The target is a saposin B-type domain-containing protein from the beetle Diabrotica balteata. The site is a mostly helical surface, with leucines and a phenylalanine flanked by acidic residues. The binder is a nanobody, and each chain is numbered sequentially. Every structure and binding effect here is computed, not measured.

Target sequence: MKTTLFLAVLACVGLTVYGQKNDFFCDTCVSFATAIQNFVKEEIPLDQVEKDAQALCDLLPGDLKTFCEKDLLPEVEKIYNAVSSTSPQEICQDLELC

Starting nanobody, the first lead: QVQLQESGGGLVQSGGSLRLSCAASRNIRPFLMVGWYRQAPGNQRELVASISIEGIAHYVDSVKGRFTISRDIAENTVYLQMNSLNPEDTAVYYCKGLALIDKPLYSYWGKGTQVTVSS

The predicted pose of the binder on its target:
């Protein structure tokens, strides 16, 4: 008796996200990580990037500045080490901000 | 040495529009981020909008839907399109750019341009 093959159709449920406030945090994270990526491209050492990163937060309005200072600045080393092999978008997804 | 120059300010009636420009020398690298600030009489200078080198824009709530920041990377110029202006938008507007020139990161301010919105 031939065993009937059951095809489990794994429907990948596309996560559709609209109008969430984390879009602002995601965008802010991507802007920040992209700036760090440019530091790495210019061969700026980590200790200098850590000193300069506050200036990136200072160009963000209101609550986004606070978010940058509290949630992004502590991650500068992680982002710095990741941007040569991982896109800013993917890094921010890994940080659970996108 | 590096100087930002704002232009496009002036007097406009309430409900009107202005487009501000912030230009730098084309011989320098594009700014990593550029912000527009404003300072009304008796107030501190405050951020209004910013844009990253990738074109990601951020706005304060009071200008969302009325102001649009944009940039032209090739011309090293940033614009602020201001629509539906009201008297509360009256201020000196400044641009600030962050750039990597000879390491480390430097910030550069323009001299400001007056925007006056009459009722």
């Amino acid at each position: 008796m031939k065993t009937t093959l059951f095809l489990a159709v794994l429907a990948c449920v596309g996560l559709t996200v609209y109008g969430q406030k984390n879009d602002f945090f995601c965008d802010t994270c991507v802007s920040f990580a992209t700036a760090i990526q440019n530091f790495v491209k210019e061969e700026i050492p980590l200790d200098q990037v850590e000193k300069d990163a506050q200036a990136l937060c200072d160009l963000l309005p209101g609550d986004l500045k606070t978010f940058c200072e509290k949630d992004l600045l502590p991650e500068v080393e992680k982002i710095y080490n990741a941007v040569s092999s991982t896109s800013p978008q993917e890094i921010c997804q890994d940080l659970e901000l996108c | 040495q590096v100087q930002l120059q704002e232009s496009g300010g002036g007097l406009v009636q309430s409900g009107g529009s202005l487009r501000l420009s912030c230009a730098a020398s084309r011989n320098i690298r594009p700014f990593l981020m550029v912000g527009w600030y404003r300072q009304a009489p008796g107030n501190q200078r405050e951020l209004v909008a910013s844009i990253s080198i990738e074109g990601i824009a951020h706005y304060v709530d009071s200008v969302k839907g009325r102001f649009t920041i944009s940039r032209d990377i090739a011309e090293n110029t940033v614009y602020l399109q201001m629509n539906s202006l009201n008297p509360e938008d009256t201020a000196v507007y400044y641009c600030k750019g962050l750039a990597l020139i000879d390491k480390p990161l430097y910030s550069y301010w323009g001299k400001g341009t007056q925007v006056t919105v009459s009722s």

Residues belong to the nanobody unless identified as the target's.

## Candidate 1

Glu54 rests on target Thr34, while Leu105 touches target Phe39 and hydrogen-bonds through its backbone to target Asp52. What is the expected effect of serine in place of Glu54 and valine in place of Leu105?

Prediction: Much weaker binding. Ser54 only grazes the target, and Val105 loses the backbone bond. Either shorter side chain may be responsible.

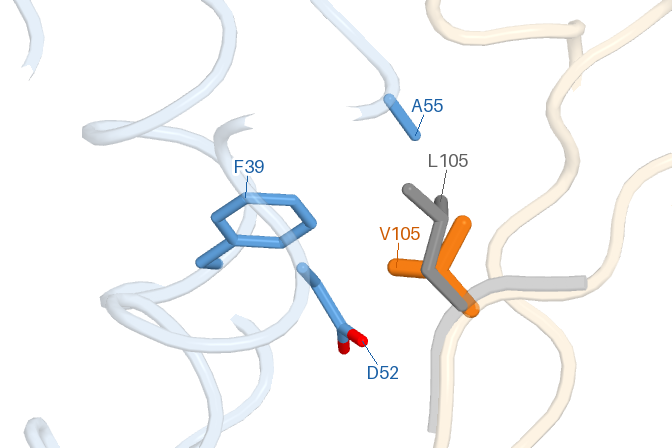
Valine replacing Leu105 near target Phe39 and Asp52, with the old side chain gray, the new orange and target residues blue. Each close-up shows one of several predicted models, with close polar atoms joined by dashes; the discussion ignores those that don't recur across predictions.

## Candidate 2

Pro104, in CDR3, lies against target Gln48. Would arginine in its place give a better binder?

Prediction: Yes, a far better one, which becomes the current lead. Arg104 merely brushes target Ile44, but Lys103 gains a salt bridge to target Glu43, while backbone hydrogen bonds involving Lys103 and Leu105 disappear. Removing proline may free the loop, and positive charge may suit this acidic region.

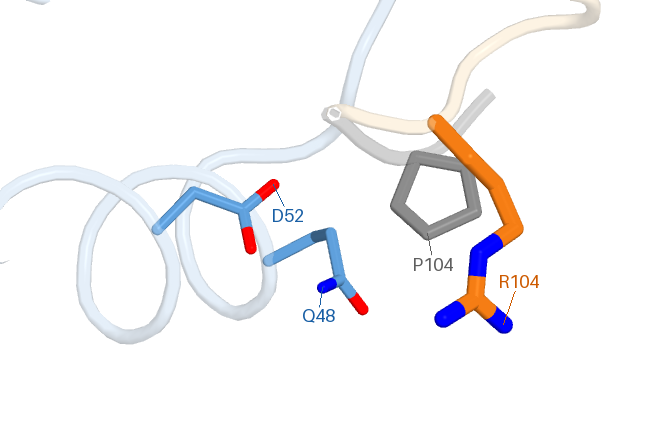
Arginine replacing Pro104, with target Gln48 and Asp52.

## Candidate 3

Ser52 and Glu54 hydrogen-bond to target Ser31, and Glu54 touches target Thr34. With phenylalanine in place of Ser52 and aspartate in place of Glu54, does the candidate or the current lead bind more tightly?

Prediction: The candidate, so both substitutions carry forward. Phe52 packs against target Ser31 and Leu60, while Asp54 keeps a hydrogen bond to target Ser31. Covering the leucine plausibly helps, though this pairing cannot assign credit.

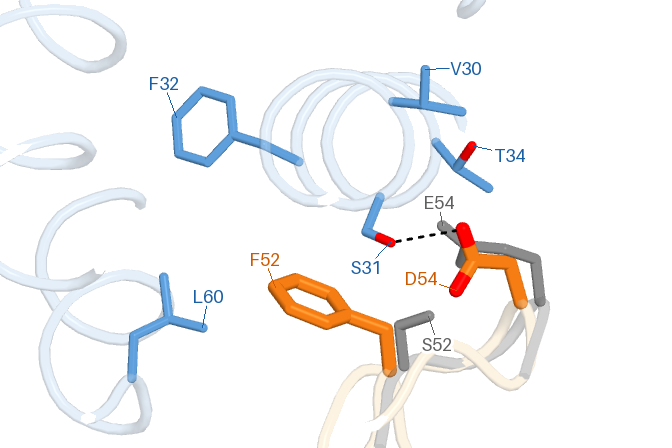
Phe52 and Asp54 replacing serine and glutamate, near target Ser31, Thr34 and Leu60.

## Candidate 4

Leu98 contacts target Ala55, Leu56 and Leu59; Leu105 contacts target Phe39 and Asp52. How should glycine in place of Leu98 and isoleucine in place of Leu105 affect binding?

Prediction: They diminish it greatly. Ile105 keeps its neighbors and regains the backbone bond, but Gly98 makes no lasting contact, probably leaving a hydrophobic gap.

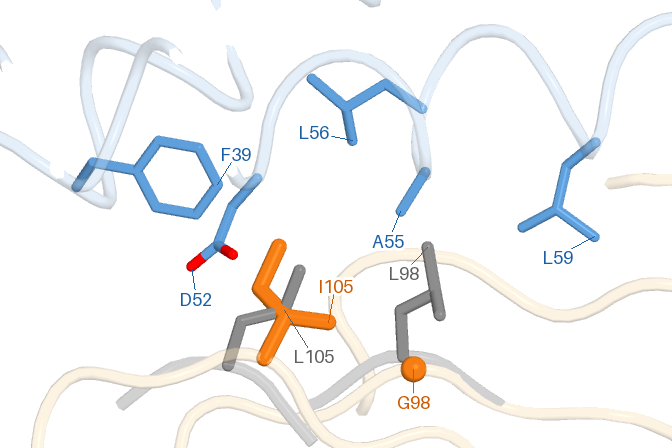
Gly98 and Ile105 replacing leucines, near target Phe39, Leu56 and Leu59.

## Candidate 5

Gly35 barely reaches target Leu59, and Arg104 skims target Ile44. Would tyrosine in place of Gly35 and leucine in place of Arg104 improve the binder?

Prediction: No, it is far worse. No reliable pose emerges, so contacts cannot explain the result. Tyrosine may be too bulky here.

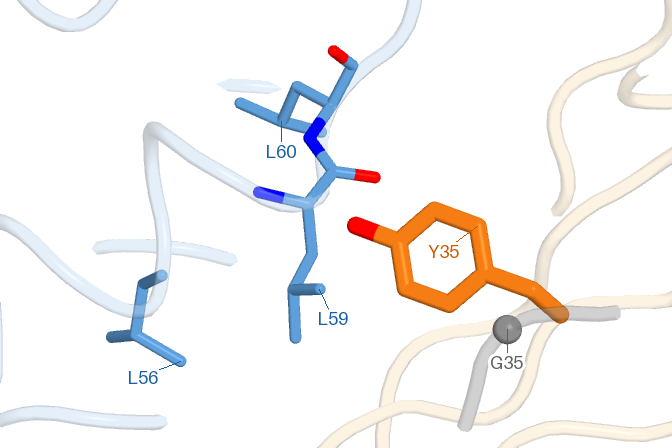
Tyrosine replacing Gly35, with target Leu56, Leu59 and Leu60.

## Candidate 6

Phe52 covers target Ser31 and Leu60; Leu105 meets target Phe39 and Asp52. Which binds more tightly, the current lead or a candidate with leucine in place of Phe52 and aspartate in place of Leu105?

Prediction: The lead, by far. Leu52 misses target Leu60. Asp105 loses target Phe39 and sits near target Asp52, where like charges probably repel.

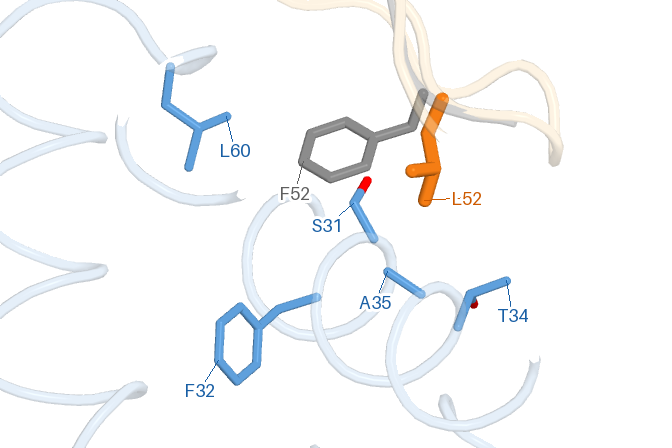
Leucine replacing Phe52, near target Ser31 and Leu60.

## Candidate 7

Phe52 and Leu105 retain those contacts in the lead. What is the expected effect of asparagine in place of each?

Prediction: A large loss of binding. Asn52 hydrogen-bonds to target Ser31 but misses target Leu60, and Asp54 loses its hold on that serine. Asn105 keeps the same neighbors. Polar amides probably cover these hydrophobic surfaces poorly.

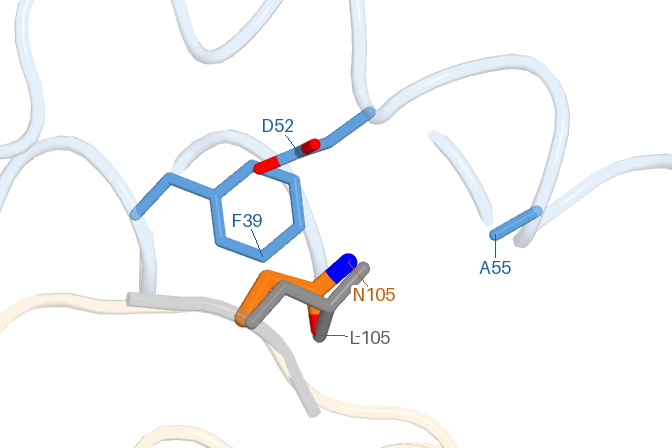
Asparagine replacing Leu105, near target Phe39 and Asp52.

## Candidate 8

Gly35 hardly touches target Leu59. Would alanine in its place make a better binder?

Prediction: No, an equivalent one, so glycine stays. Ala35 packs against target Leu59 while Leu47 loses that contact, apparently an even exchange.

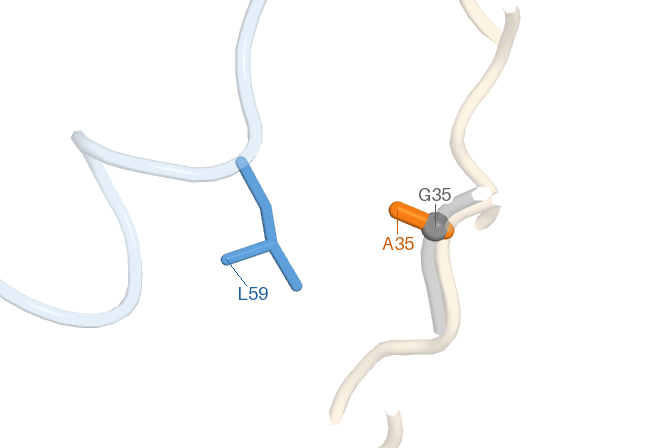
Alanine replacing Gly35, beside target Leu59.

## Candidate 9

Leu32, in CDR1, rests against target Asn38 and Phe39. With phenylalanine in its place, does the candidate or the current lead bind more tightly?

Prediction: The lead. Phe32 additionally reaches target Ala35 and Leu56, but Met33, Lys96 and Leu98 each lose contact with a target leucine. The ring may displace its neighbors.

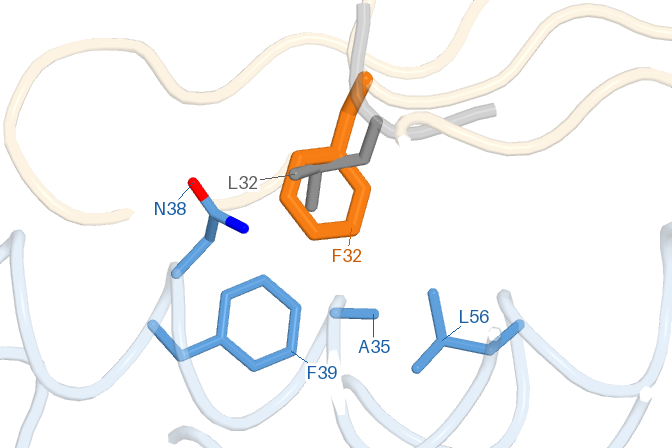
Phenylalanine replacing Leu32, among target Ala35, Asn38, Phe39 and Leu56.

## Candidate 10

His58 contacts target Leu60, Pro61 and Leu64; Ile101 has no consistent partner. How should asparagine in place of His58 and leucine in place of Ile101 affect binding?

Prediction: They enhance it, and both join the lead. Neither position changes partners, so the cause is unclear. CDR3 may settle differently: Lys103 trades its salt bridge for contacts with target Ile44 and the backbone of target Glu42, and Arg104 reaches target Gln48.

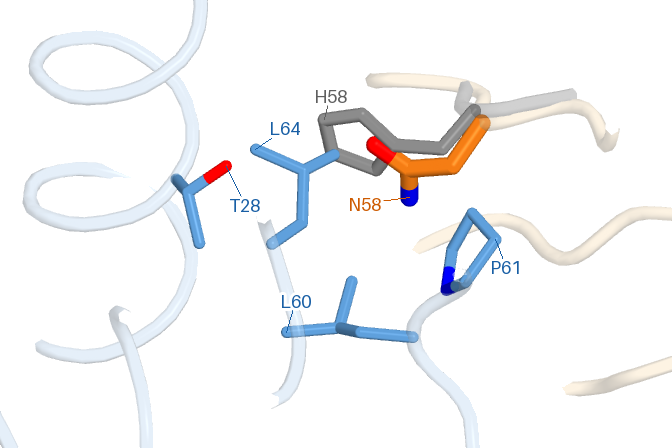
Asparagine replacing His58, near target Leu60, Pro61 and Leu64.

## Candidate 11

Leu100 touches target Asn38, Phe39, Glu42 and Ile44; Leu105 touches target Phe39 and again bonds through its backbone to target Asp52. Would glutamate in place of Leu100 and tyrosine in place of Leu105 improve the binder?

Prediction: No, it is worse. Glu100 contacts only target Glu42, a likely charge repulsion. Tyr105 leaves target Asp52 and covers target Phe39, Glu42 and Ile44, perhaps partly replacing Leu100.

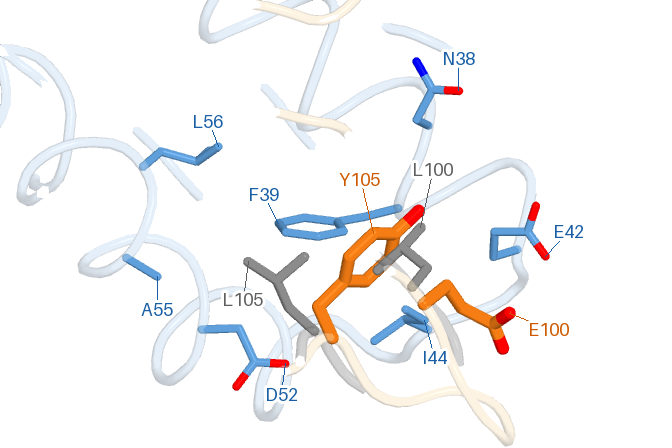
Glu100 and Tyr105 replacing leucines, near target Phe39, Glu42, Ile44 and Asp52.

## Candidate 12

Phe52 lies on target Ser31 and Leu60; Tyr59 grazes target Pro61. Which binds more tightly, the current lead or a candidate with leucine in place of Phe52 and arginine in place of Tyr59?

Prediction: The lead, by a wide margin. Arg59 remains peripheral, while Leu52 and Asn58 both lose target Leu60. Uncovering that leucine may hurt, though either substitution could contribute.

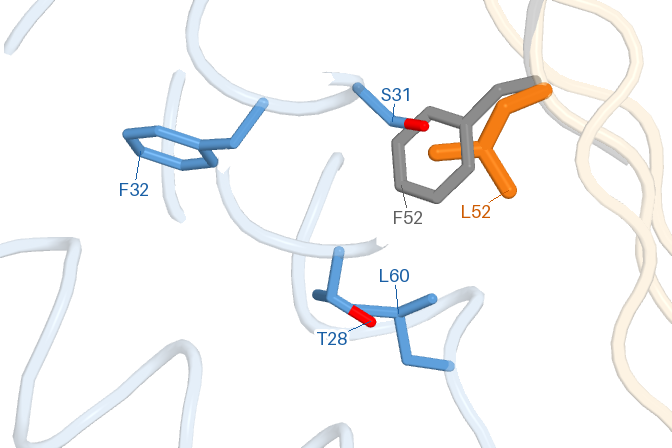
Leucine replacing Phe52, with target Ser31 and Leu60.

## Candidate 13

Gly35 sits just within reach of target Leu59. What is the expected effect of glutamine in its place?

Prediction: Much weaker binding, with no dependable pose. Alongside the alanine and tyrosine results, this suggests room for only a tiny side chain.

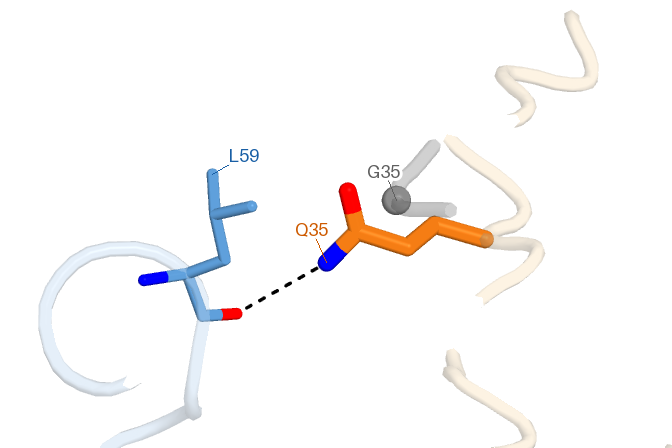
Glutamine replacing Gly35, beside target Leu59.

## Candidate 14

Leu32 contacts target Asn38 and Phe39. Would isoleucine in its place give a better binder?

Prediction: No, a comparable one, so leucine stays. Ile32 keeps both contacts and adds target Ala35. Being leucine's size, it presumably avoids the crowding suspected with phenylalanine.

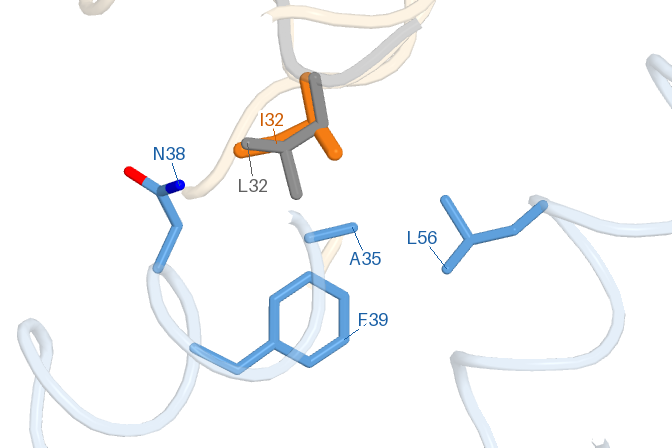
Isoleucine replacing Leu32, near target Ala35, Asn38 and Phe39.

## Candidate 15

Phe52 packs against target Ser31 and Leu60. With serine back in its place, does the candidate or the current lead bind more tightly?

Prediction: The lead. Ser52 hydrogen-bonds to target Ser31, but neither it nor Asn58 touches target Leu60. This lone substitution isolates phenylalanine's benefit, probably its reach to that leucine, which leucine and asparagine at this position also lack.

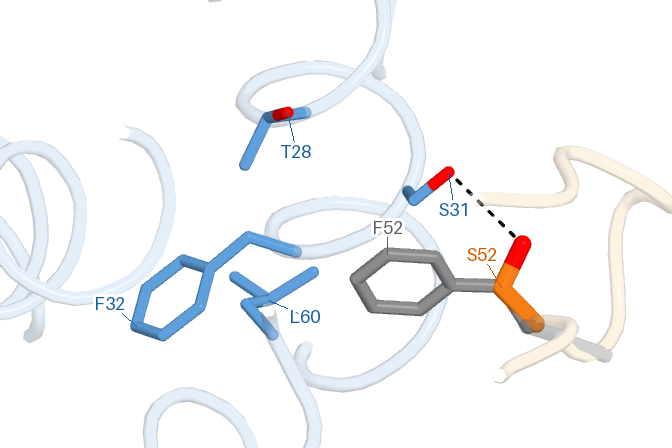
Serine replacing Phe52, near target Ser31 and Leu60.

## Candidate 16

Ser50 nestles against target Leu59 and hydrogen-bonds to its backbone. How should arginine in its place affect binding?

Prediction: It diminishes binding sharply, and no trustworthy pose remains. A long, charged side chain probably cannot fit where the small hydroxyl does.

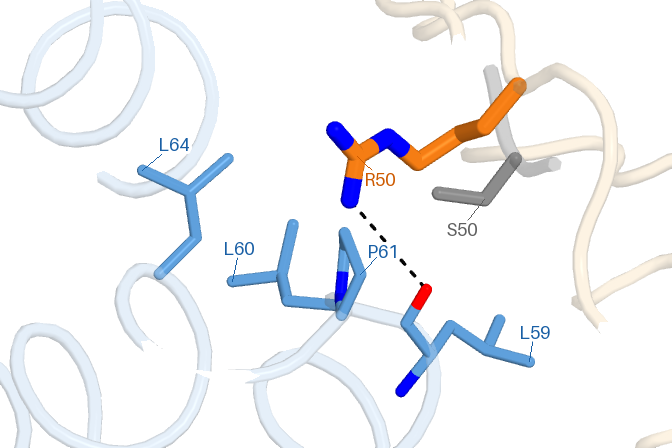
Arginine replacing Ser50, near target Leu59, Leu60 and Pro61.

## Candidate 17

Asn58 touches target Leu60, Pro61 and Leu64; Leu105 engages target Phe39 and Asp52. Would glutamine in place of Asn58 and asparagine in place of Leu105 improve the binder?

Prediction: No, it is worse. Both positions keep their contacts, although Lys103 lets go of target Glu42 and Ile44. The contacts do not clearly identify the cause.

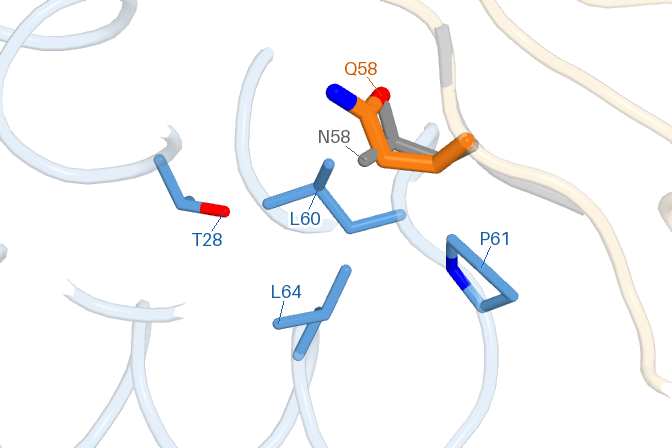
Glutamine replacing Asn58, near target Leu60, Pro61 and Leu64.

## What the target wants

The best design is candidate 10, predicted to bind far better than the start, with a confidently modelled interface. It carries Phe52, Asp54, Asn58, Leu101 and Arg104.

Final sequence: QVQLQESGGGLVQSGGSLRLSCAASRNIRPFLMVGWYRQAPGNQRELVASIFIDGIANYVDSVKGRFTISRDIAENTVYLQMNSLNPEDTAVYYCKGLALLDKRLYSYWGKGTQVTVSS

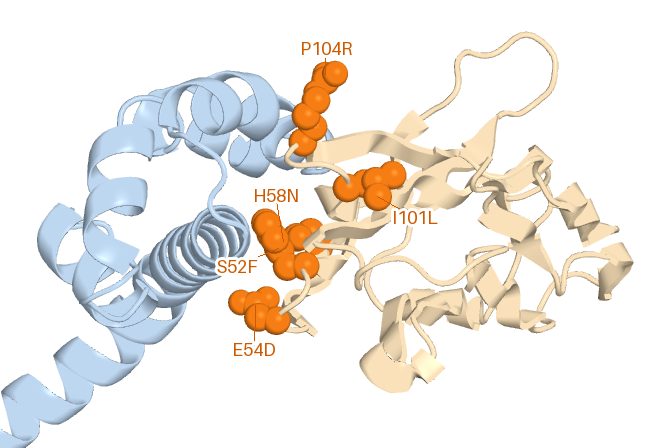
The final complex, with the target pale blue, the binder pale orange and substituted side chains as orange spheres.

The predictions favor hydrophobic cover over target Leu56, Leu59 and Leu60, supplied by Met33, Leu47, Leu98 and an aromatic ring at binder position 52. Around target Phe39, they favor leucine or isoleucine at binder position 32 and leucines at 100 and 105. Every candidate replacing Leu100 or Leu105 fares worse, though always with a second substitution.

At the polar edges, Arg29 pairs with target Glu42, Asp54 hydrogen-bonds to target Ser31, and arginine is preferred to proline at binder position 104. Asn58 and Leu101 are supported only as a pair.

Near target Leu59, the predictions favor small binder residues: glycine or alanine at 35 and serine at 50. They argue against bulk at either position, phenylalanine at 32, and acidic side chains at 100 or 105, which face target Glu42 and Asp52.